# Reshaping a minibinder against an HD/PDEase protein

A tyrosine on a loop of the target stood out at this site, with three side chains of the starting binder gathered against it. That target was an HD/PDEase domain-containing protein from Lactobacillaceae, and its partner was a helical minibinder of 65 residues.

Target sequence: MDQLTAIAQIAQEQAVGDRSGHDFAHIQRVVANARRLLAAYPTVDRTLVLATAYLHDYYDEKLVADSAQAKAALEQKLAVTAGLPKDDINQITFIIDHMSFAKNIDTRQPLPLAGQIVQDADRLDALGAVGIFRAIRYGATHGSPDYDPAIPPRQQLTAANYRQPSTIINHFYEKLFTLAGTMNTPAARQMAEERTAFMKQFVAEYMAEI

Starting binder: MLTREDIIEFYEQLEELPGPNMREPSDEGKEAIAEYAEENGYDPEEFYEHLSKGLDSLFAWVESQ

Computed backbone of the complex, before any changes:
């Protein structure tokens, strides 16, 4: 069994109990995005990028009760089951630790290109046809109305307004249409722009029908 | 008392703000964190300190209050 197959199985076993939308299907789409991005960056360590993409949610504090324990368990599985050397394990966990929204913003330490690709691959899953499904499902679960002309899109999210109720359609304008500009890599920005164009067509059709 | 679910929802909402920085958040992020702490009866400085260490640290601290 090659290392990536073992790593994929480790990720899949962790994801079996996850019902938060960070399931293994999400992981597989992130890996697929990473594979597409890697074509544009042939000198980047492909195994590092793909391994990290498989594992990026493994010890997420929102998904597991004890993130430090989950991290230690992952490190052991990577060494024993996947046969990774310590230095490779350390590169993977370094990227995961610095990919979190909070840590990436705060660290002032640049994420290496491999990590930038993984972060871009993850952000891309919010966009396109899959992104539409995710936005609708999230909104429905949280009781958001589809659309309400009395609730216009907020032009800029602020401390005063970010928690105000909003609509599923507003989320496209307020967040999703801006994500392409946040991509680290030019290749990811191009993919994000294409997916955003599709979402704009979807929203335009929706608005024509209501 | 805040539950784990309350804190996770807050954290997800906070990520909607432009560039929140859990160690040195933007002015909007700092204000949002302070307001949330006060609304729920916590000292804003202590709340911020634990949030900046991560959600597990914050969960543990909230439970200890």
């Amino acid at each position: 069994m090659d290392q990536l197959t073992a790593i994929a199985q480790i990720a899949q076993e962790q994801a079996v109990g996850d019902r938060s939308g960070h399931d293994f299907a999400h992981i597989q789409r992130v890996v697929a995005n990473a594979r597409r991005l890697l074509a544009a960056y042939p000198t980047v360590d492909r195994t590092l990028v793909l391994a990290t993409a498989y594992l990026h949610d493994y010890y997420d504090e929102k998904l597991v009760a004890d993130s430090a324990q989950a991290k230690a368990a992952l490190e052991q599985k990577l060494a024993v089951t996947a046969g990774l050397p310590k230095d490779d394990i350390n590169q993977i966990t370094f990227i995961i630790d610095h990919m979190s929204f909070a840590k990436n913003i705060d660290t002032r330490q640049p994420l290496p290109l491999a990590g930038q690709i993984v972060q871009d691959a993850d952000r891309l899953d919010a966009l396109g046809a899959v992104g539409i499904f995710r936005a609708i499902r999230y909104g429905a679960t949280h009781g958001s109305p589809d659309y309400d002309p009395a609730i216009p899109p907020r032009q800029q999210l602020t401390a005063a307004n970010y928690r105000q109720p909003s609509t599923i359609i507003n989320h496209f304008y307020e967040k999703l249409f801006t994500l392409a500009g946040t991509m680290n890599t030019p290749a990811a920005r191009q993919m994000a722009e294409e997916r955003t164009a599709f979402m704009k067509q979807f929203v335009a059709e929706y608005m024509a029908e209501i | 008392m805040l539950t784990r679910e309350d804190i996770i929802e807050f954290y997800e909402q906070l990520e909607e703000l432009p560039g929140p920085n859990m160690r040195e958040p933007s002015d909007e992020g700092k204000e949002a964190i302070a307001e949330y702490a006060e609304e729920n009866g916590y000292d804003p400085e202590e709340f911020y300190e634990h949030l900046s260490k991560g959600l597990d640290s914050l969960f543990a601290w909230v439970e200890s209050q």

Every structure and binding outcome here came from prediction, and nothing was measured. Each round made one or two swaps in the binder and compared the result with the reference, the best design up to that point.

## 1. A32D + D56R

In the binder's second helix, Ala32 rested against target Ala159 and Tyr162. In its fourth, Asp56 hydrogen-bonded to the backbone of target Ser67, near the acidic Glu61 and Asp66.

Predicted affinity fell, so the starting design remained the reference. The variant could not be placed reliably on the target, leaving the cause open.

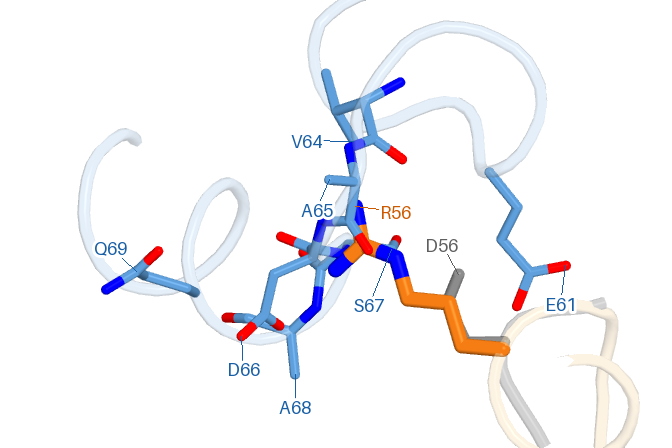
D56R overlaid on the earlier pose, with the old side chain gray, the new one orange, and target residues including Glu61, Asp66 and Ser67 blue. In every panel, a dashed line is a polar contact in that particular model; only those that persist from model to model count as bonds in the text.

## 2. M22E

Met22, in a binder loop, had no consistent contact with the target.

With glutamate there, the design outperformed the start in silico and became the reference. Glu22 only grazed target Asn104 and Arg123. Attraction to the arginine may have helped, but such faint contacts explained little.

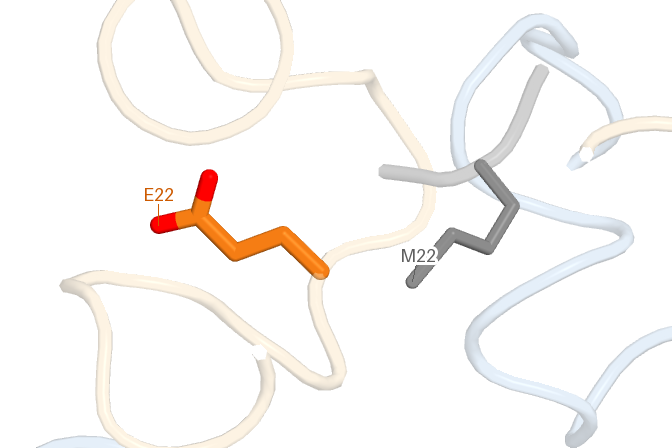
M22E, with the old binder overlaid on the new pose and no target residue near enough to draw.

## 3. Q13M + E16D

On the binder's first helix, Gln13 lay against target Tyr162 and Arg163, while Glu16 brushed Leu157, His171 and Lys175.

The modelled interaction got stronger, and both swaps were kept. Met13 retained glutamine's partners, Asp16 formed a salt bridge with target Lys175, and binder Tyr48 gained a hydrogen bond to target Asp106. The shorter acid may have positioned its charge better, or methionine may have suited the aromatic ring.

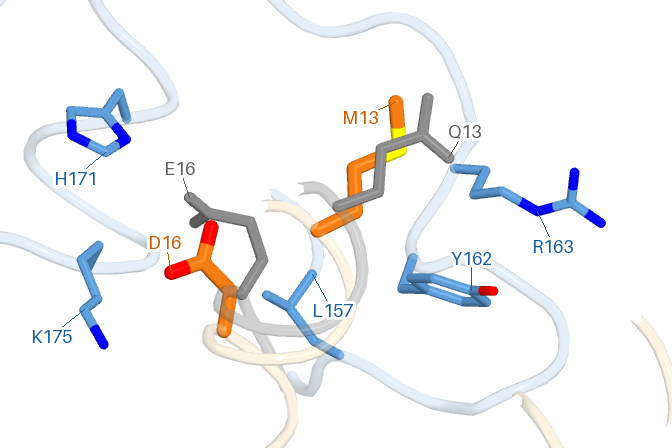
Q13M + E16D beside target Leu157, Tyr162, Arg163, His171 and Lys175.

## 4. Y11D + M13F

Tyr11, also on the first helix, touched target Lys62, Phe101 and Ala102, hydrogen-bonding to the Ala102 backbone. Met13 leaned on target Tyr162 and Arg163.

This pair underperformed in silico and was dropped. Asp11 made a salt bridge with Lys62 but left Phe101 and Ala102. Phe13 spread across target Leu157, Thr158, Ala159 and Tyr162, while binder Leu17 lost Leu157. The new charge pair apparently could not offset the disrupted packing.

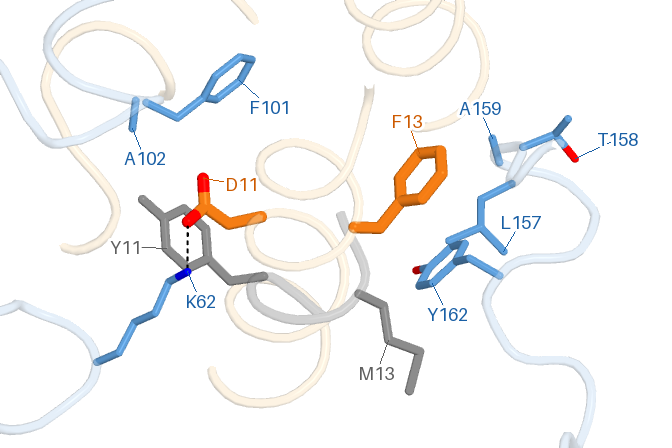
Y11D + M13F among target residues including Lys62, Phe101, Leu157 and Tyr162.

## 5. Y11F + D16E

Binder Tyr11 still had its hydrogen bond to target Ala102, and Asp16 its salt bridge to target Lys175. These swaps removed a hydroxyl and lengthened the acid.

Predicted affinity fell sharply, and the reference stood. No trustworthy arrangement of the complex emerged. Either polar contact might have suffered, but the two effects could not be separated.

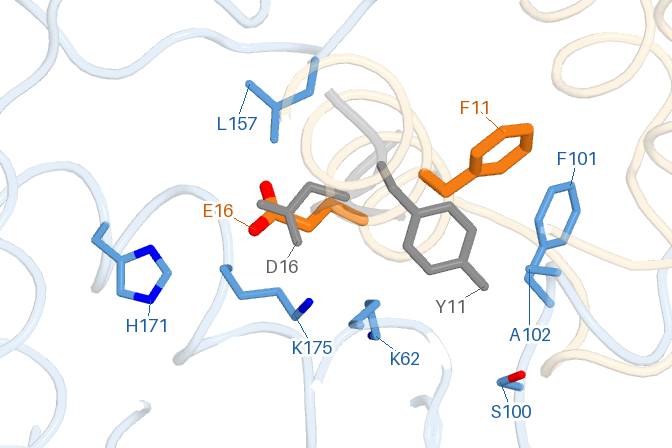
Y11F + D16E with target residues including Lys62, Phe101, Ala102 and Lys175.

## 6. R23E + G29V

Arg23, in the binder loop, hydrogen-bonded to the backbone of target Gln109. Gly29, in the second helix, had no regular partner on the target.

Predicted affinity rose, and both swaps went forward. Glu23 only skimmed target Thr107, whereas Val29 settled against Phe101 and Ile105. Added nonpolar contact was a plausible reason, although reversing the loop residue's charge could also have contributed.

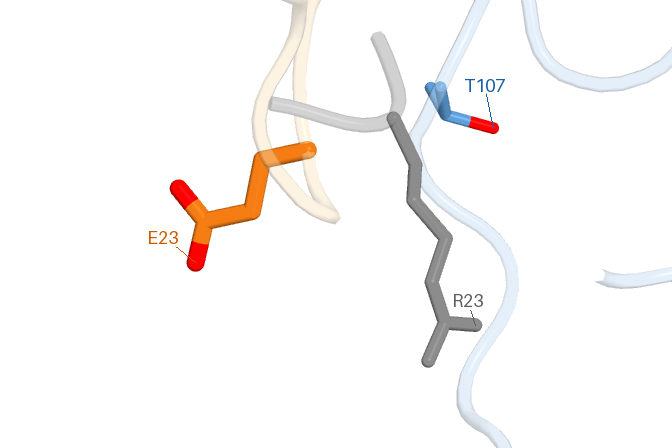
R23E near target Thr107, with the old binder overlaid on the new pose.

## 7. R4H + Y11I

Early in the first helix, Arg4 hydrogen-bonded to the backbone of target Glu61 and Val64. Tyr11 spanned target Lys62, Phe101 and Ala102.

The modelled interaction got much weaker, so neither swap stayed. His4 made no lasting contact, Ile11 scarcely reached Lys62 and Phe101, and binder Met13 and Leu17 lost packing farther along. Histidine probably lacked arginine's reach, though isoleucine may have shared the responsibility.

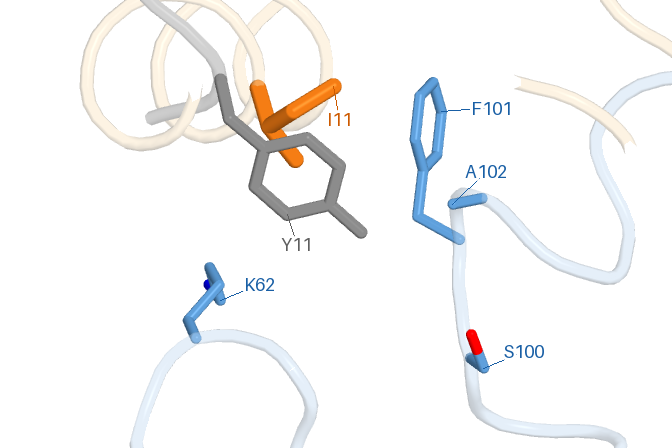
Y11I beside target Lys62, Ser100, Phe101 and Ala102.

## 8. L17Y

Near the end of the first helix, Leu17 nestled among target Leu157, Thr158 and Tyr162.

Tyrosine underperformed badly in silico, and leucine stayed. This single swap accounted for the loss, but there was no dependable pose to inspect. The larger, rigid ring may simply not have fitted.

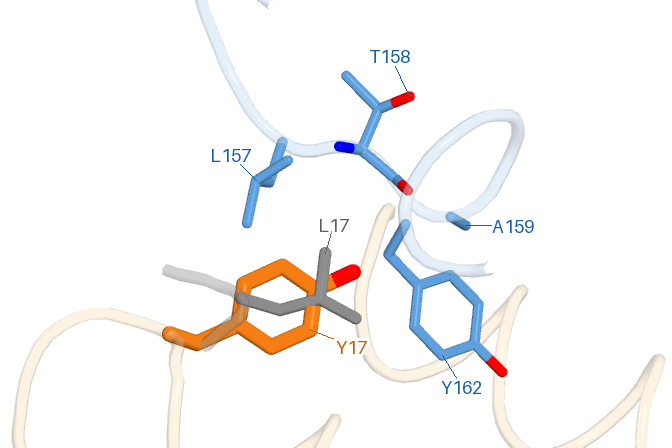
L17Y overlaid on the earlier pose, with target Leu157, Thr158, Ala159 and Tyr162.

## 9. E9H + S52Y

Glu9, on the first helix, lightly touched target His142. Ser52, on the third, sat just within reach of target Ala102, Lys103 and Ile105.

A steep fall in predicted affinity ruled the pair out. His9 packed against His142 and hydrogen-bonded to it, and Tyr52 met Ile105. However, binder Tyr48 lost target Asp106, and binder Leu51 lost Ile105. The bulky tyrosine may have won its contact by displacing useful neighbours.

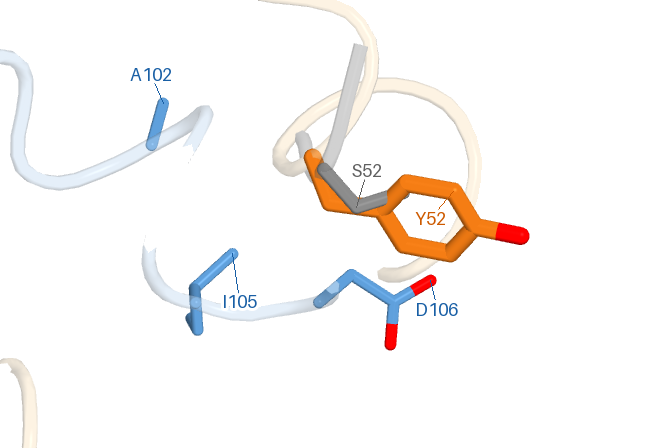
S52Y beside target Ala102, Ile105 and Asp106.

## 10. M13F + P18A

Binder Met13 lay against target Tyr162 and Arg163. Pro18, at the end of the first helix, made glancing contact with target Gln156 and Leu157.

The modelled interaction got weaker, leaving the reference unchanged. Ala18 reached target Phe101. Phe13 again took up Leu157 and Thr158, and binder Leu17 lost both. Together with round 4, this suggested that phenylalanine competed with Leu17 for the same surface.

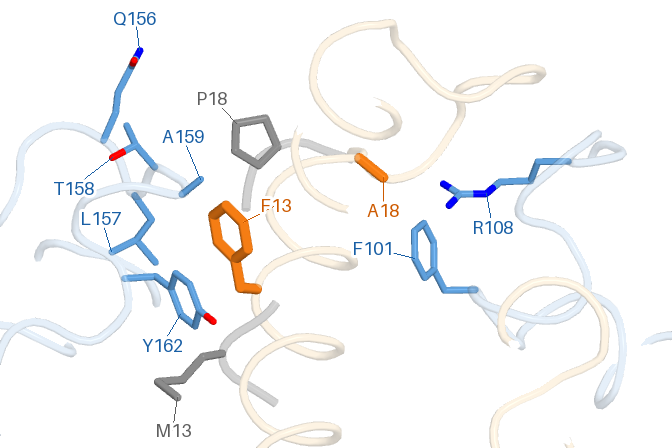
M13F + P18A with target residues including Phe101, Leu157, Thr158 and Tyr162.

## 11. Y11L + P18A

In the reference, Tyr11 still contacted target Lys62, Phe101 and Ala102, while Pro18 hardly engaged Gln156 and Leu157.

This combination outperformed the reference in silico and replaced it. Leu11 rested on Ala102 and Ala18 on Phe101. In the binder loop, Pro20 met target Thr182, and Glu23 made a backbone-to-backbone hydrogen bond with target Arg108.

Removing proline may have let the loop settle closer, although neither swap was tested alone. The gain came despite losing the tyrosine's hydrogen bond and binder Glu15's salt bridge to Lys62.

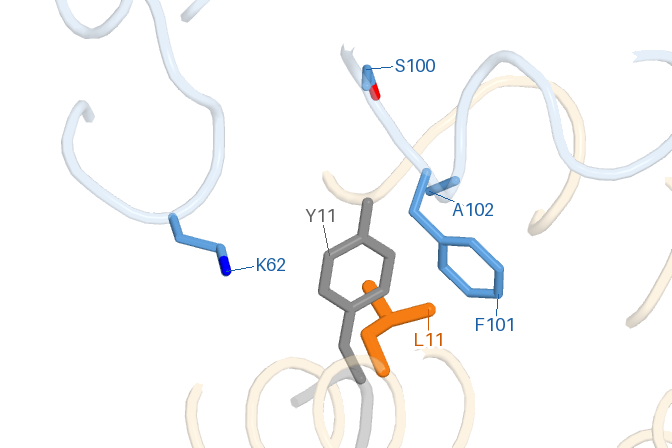
Y11L beside target Lys62, Ser100, Phe101 and Ala102.

## 12. L11V

Binder Leu11, which touched target Ala102, was shortened to valine.

Predicted affinity held about level, and leucine was retained. Val11 merely brushed target Phe101, but binder Leu55 picked up Ala102, and Glu15 regained its salt bridge to target Lys62. Those adjustments may have compensated for the smaller side chain.

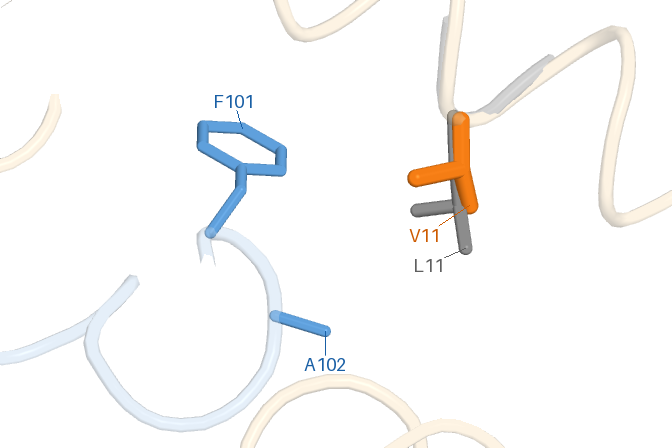
L11V beside target Phe101 and Ala102.

## 13. E15A + A32G

Glu15, on the first helix, lay against target Phe101. Ala32, on the second, touched target Ala159 and Tyr162.

The variant underperformed by a wide margin in silico and was set aside. Ala15 kept Phe101, but Gly32 had no stable contact, and binder Glu12 lost its hydrogen bond to target Tyr138. Glycine, which removes a methyl group and tends to loosen helices, seemed the likelier cause, though the pairing left that unproven.

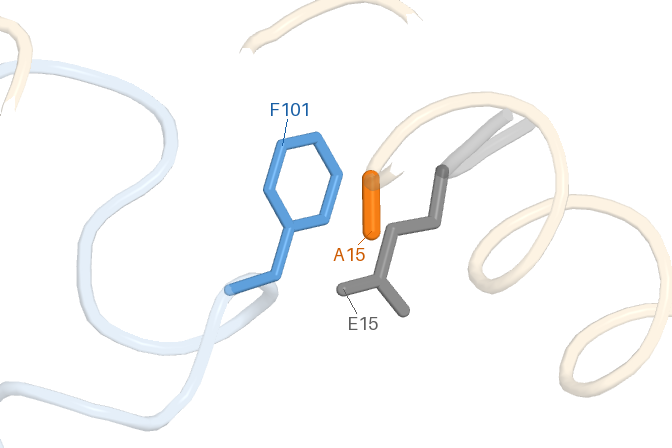
E15A beside target Phe101.

## 14. E35L + D56Y

Glu35, on the second helix, grazed target Ala159. Binder Asp56 made hydrogen bonds with target Glu61 and Ser67, despite the negative charges nearby.

Predicted affinity fell, and both swaps were discarded. Leu35 found no regular partner, while Tyr56 only skimmed target Glu61 and Ala65. The lost hydrogen bonds may have outweighed any relief from charge repulsion.

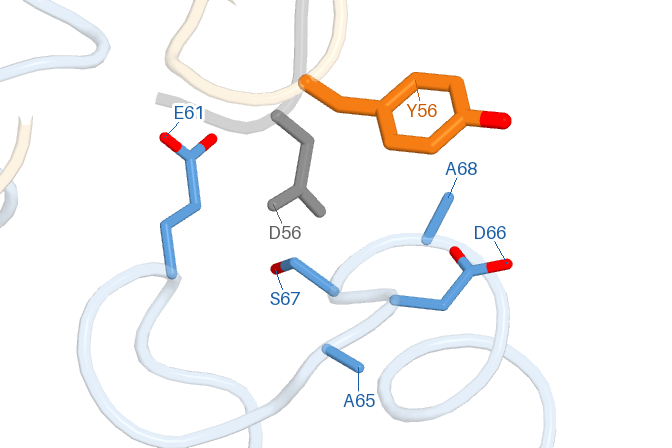
D56Y with target residues including Glu61, Ala65, Asp66 and Ser67.

## 15. N21R

Asn21, in the binder loop, hydrogen-bonded to the backbone of target Thr182.

The modelled interaction was essentially unchanged, so asparagine stayed. Arg21 lay along target Phe101, Ile105 and Arg108, with hydrogen bonds to Asn104 and Arg108. Leaving Thr182 and bringing two positive charges together may have cancelled those gains.

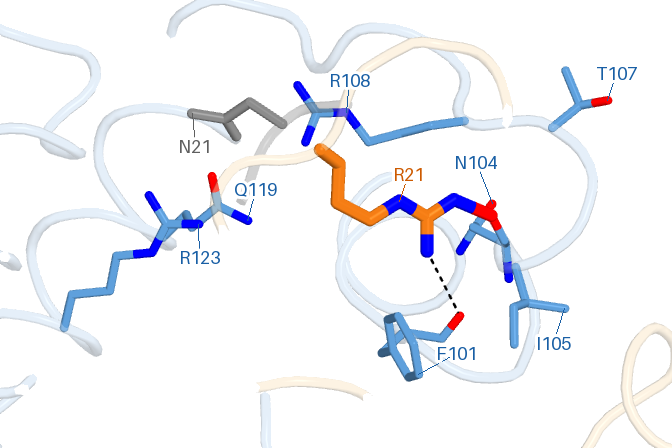
N21R among target residues including Phe101, Asn104, Ile105 and Arg108.

## The overall best design and what the target wanted

The best design came from round 11: MLTREDIIEFLEMLEDLAGPNEEEPSDEVKEAIAEYAEENGYDPEEFYEHLSKGLDSLFAWVESQ

It carried Y11L + Q13M + E16D + P18A + M22E + R23E + G29V. It far outperformed the start in silico, and its interface was predicted with confidence.

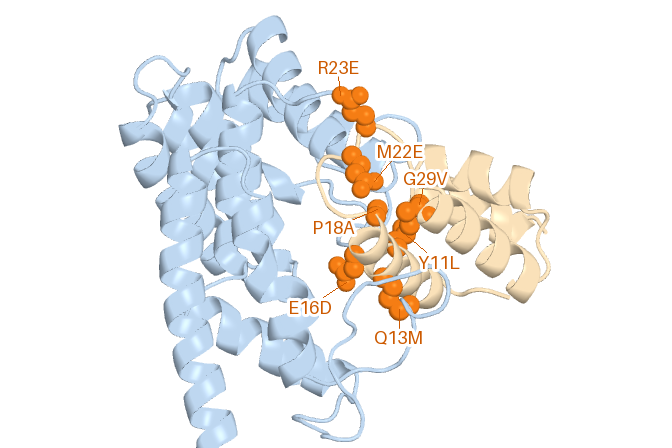
The whole final complex, with the target pale blue, the binder pale orange, and side chains that differ from the start as orange spheres.

The predictions favored closely fitting nonpolar side chains around target Tyr162, supplied by binder Phe10, Met13, Leu17 and Ala32. Against target Phe101 and Ala102, they favored a binder with Leu14, a small Ala18, and either leucine or valine at position 11.

Polar contacts surrounded those patches in the favored design. Binder Arg4 and Asp56 hydrogen-bonded to the target stretch from Glu61 to Ser67. Binder Asp16 and Glu39 paired with target Lys175 and Arg163, while binder Glu12 and Tyr48 bonded to target Tyr138 and Asp106. Several of these positions were never varied, so their support came from contacts alone.

The clearest thing to avoid was tyrosine at binder position 17. With less certainty, because the swaps came in pairs, the predictions also disfavored phenylalanine at 13, tyrosine at 52, and the replacements tried for Arg4, Ala32 and Asp56. Overall, they favored modestly sized side chains that added contact without displacing their neighbours.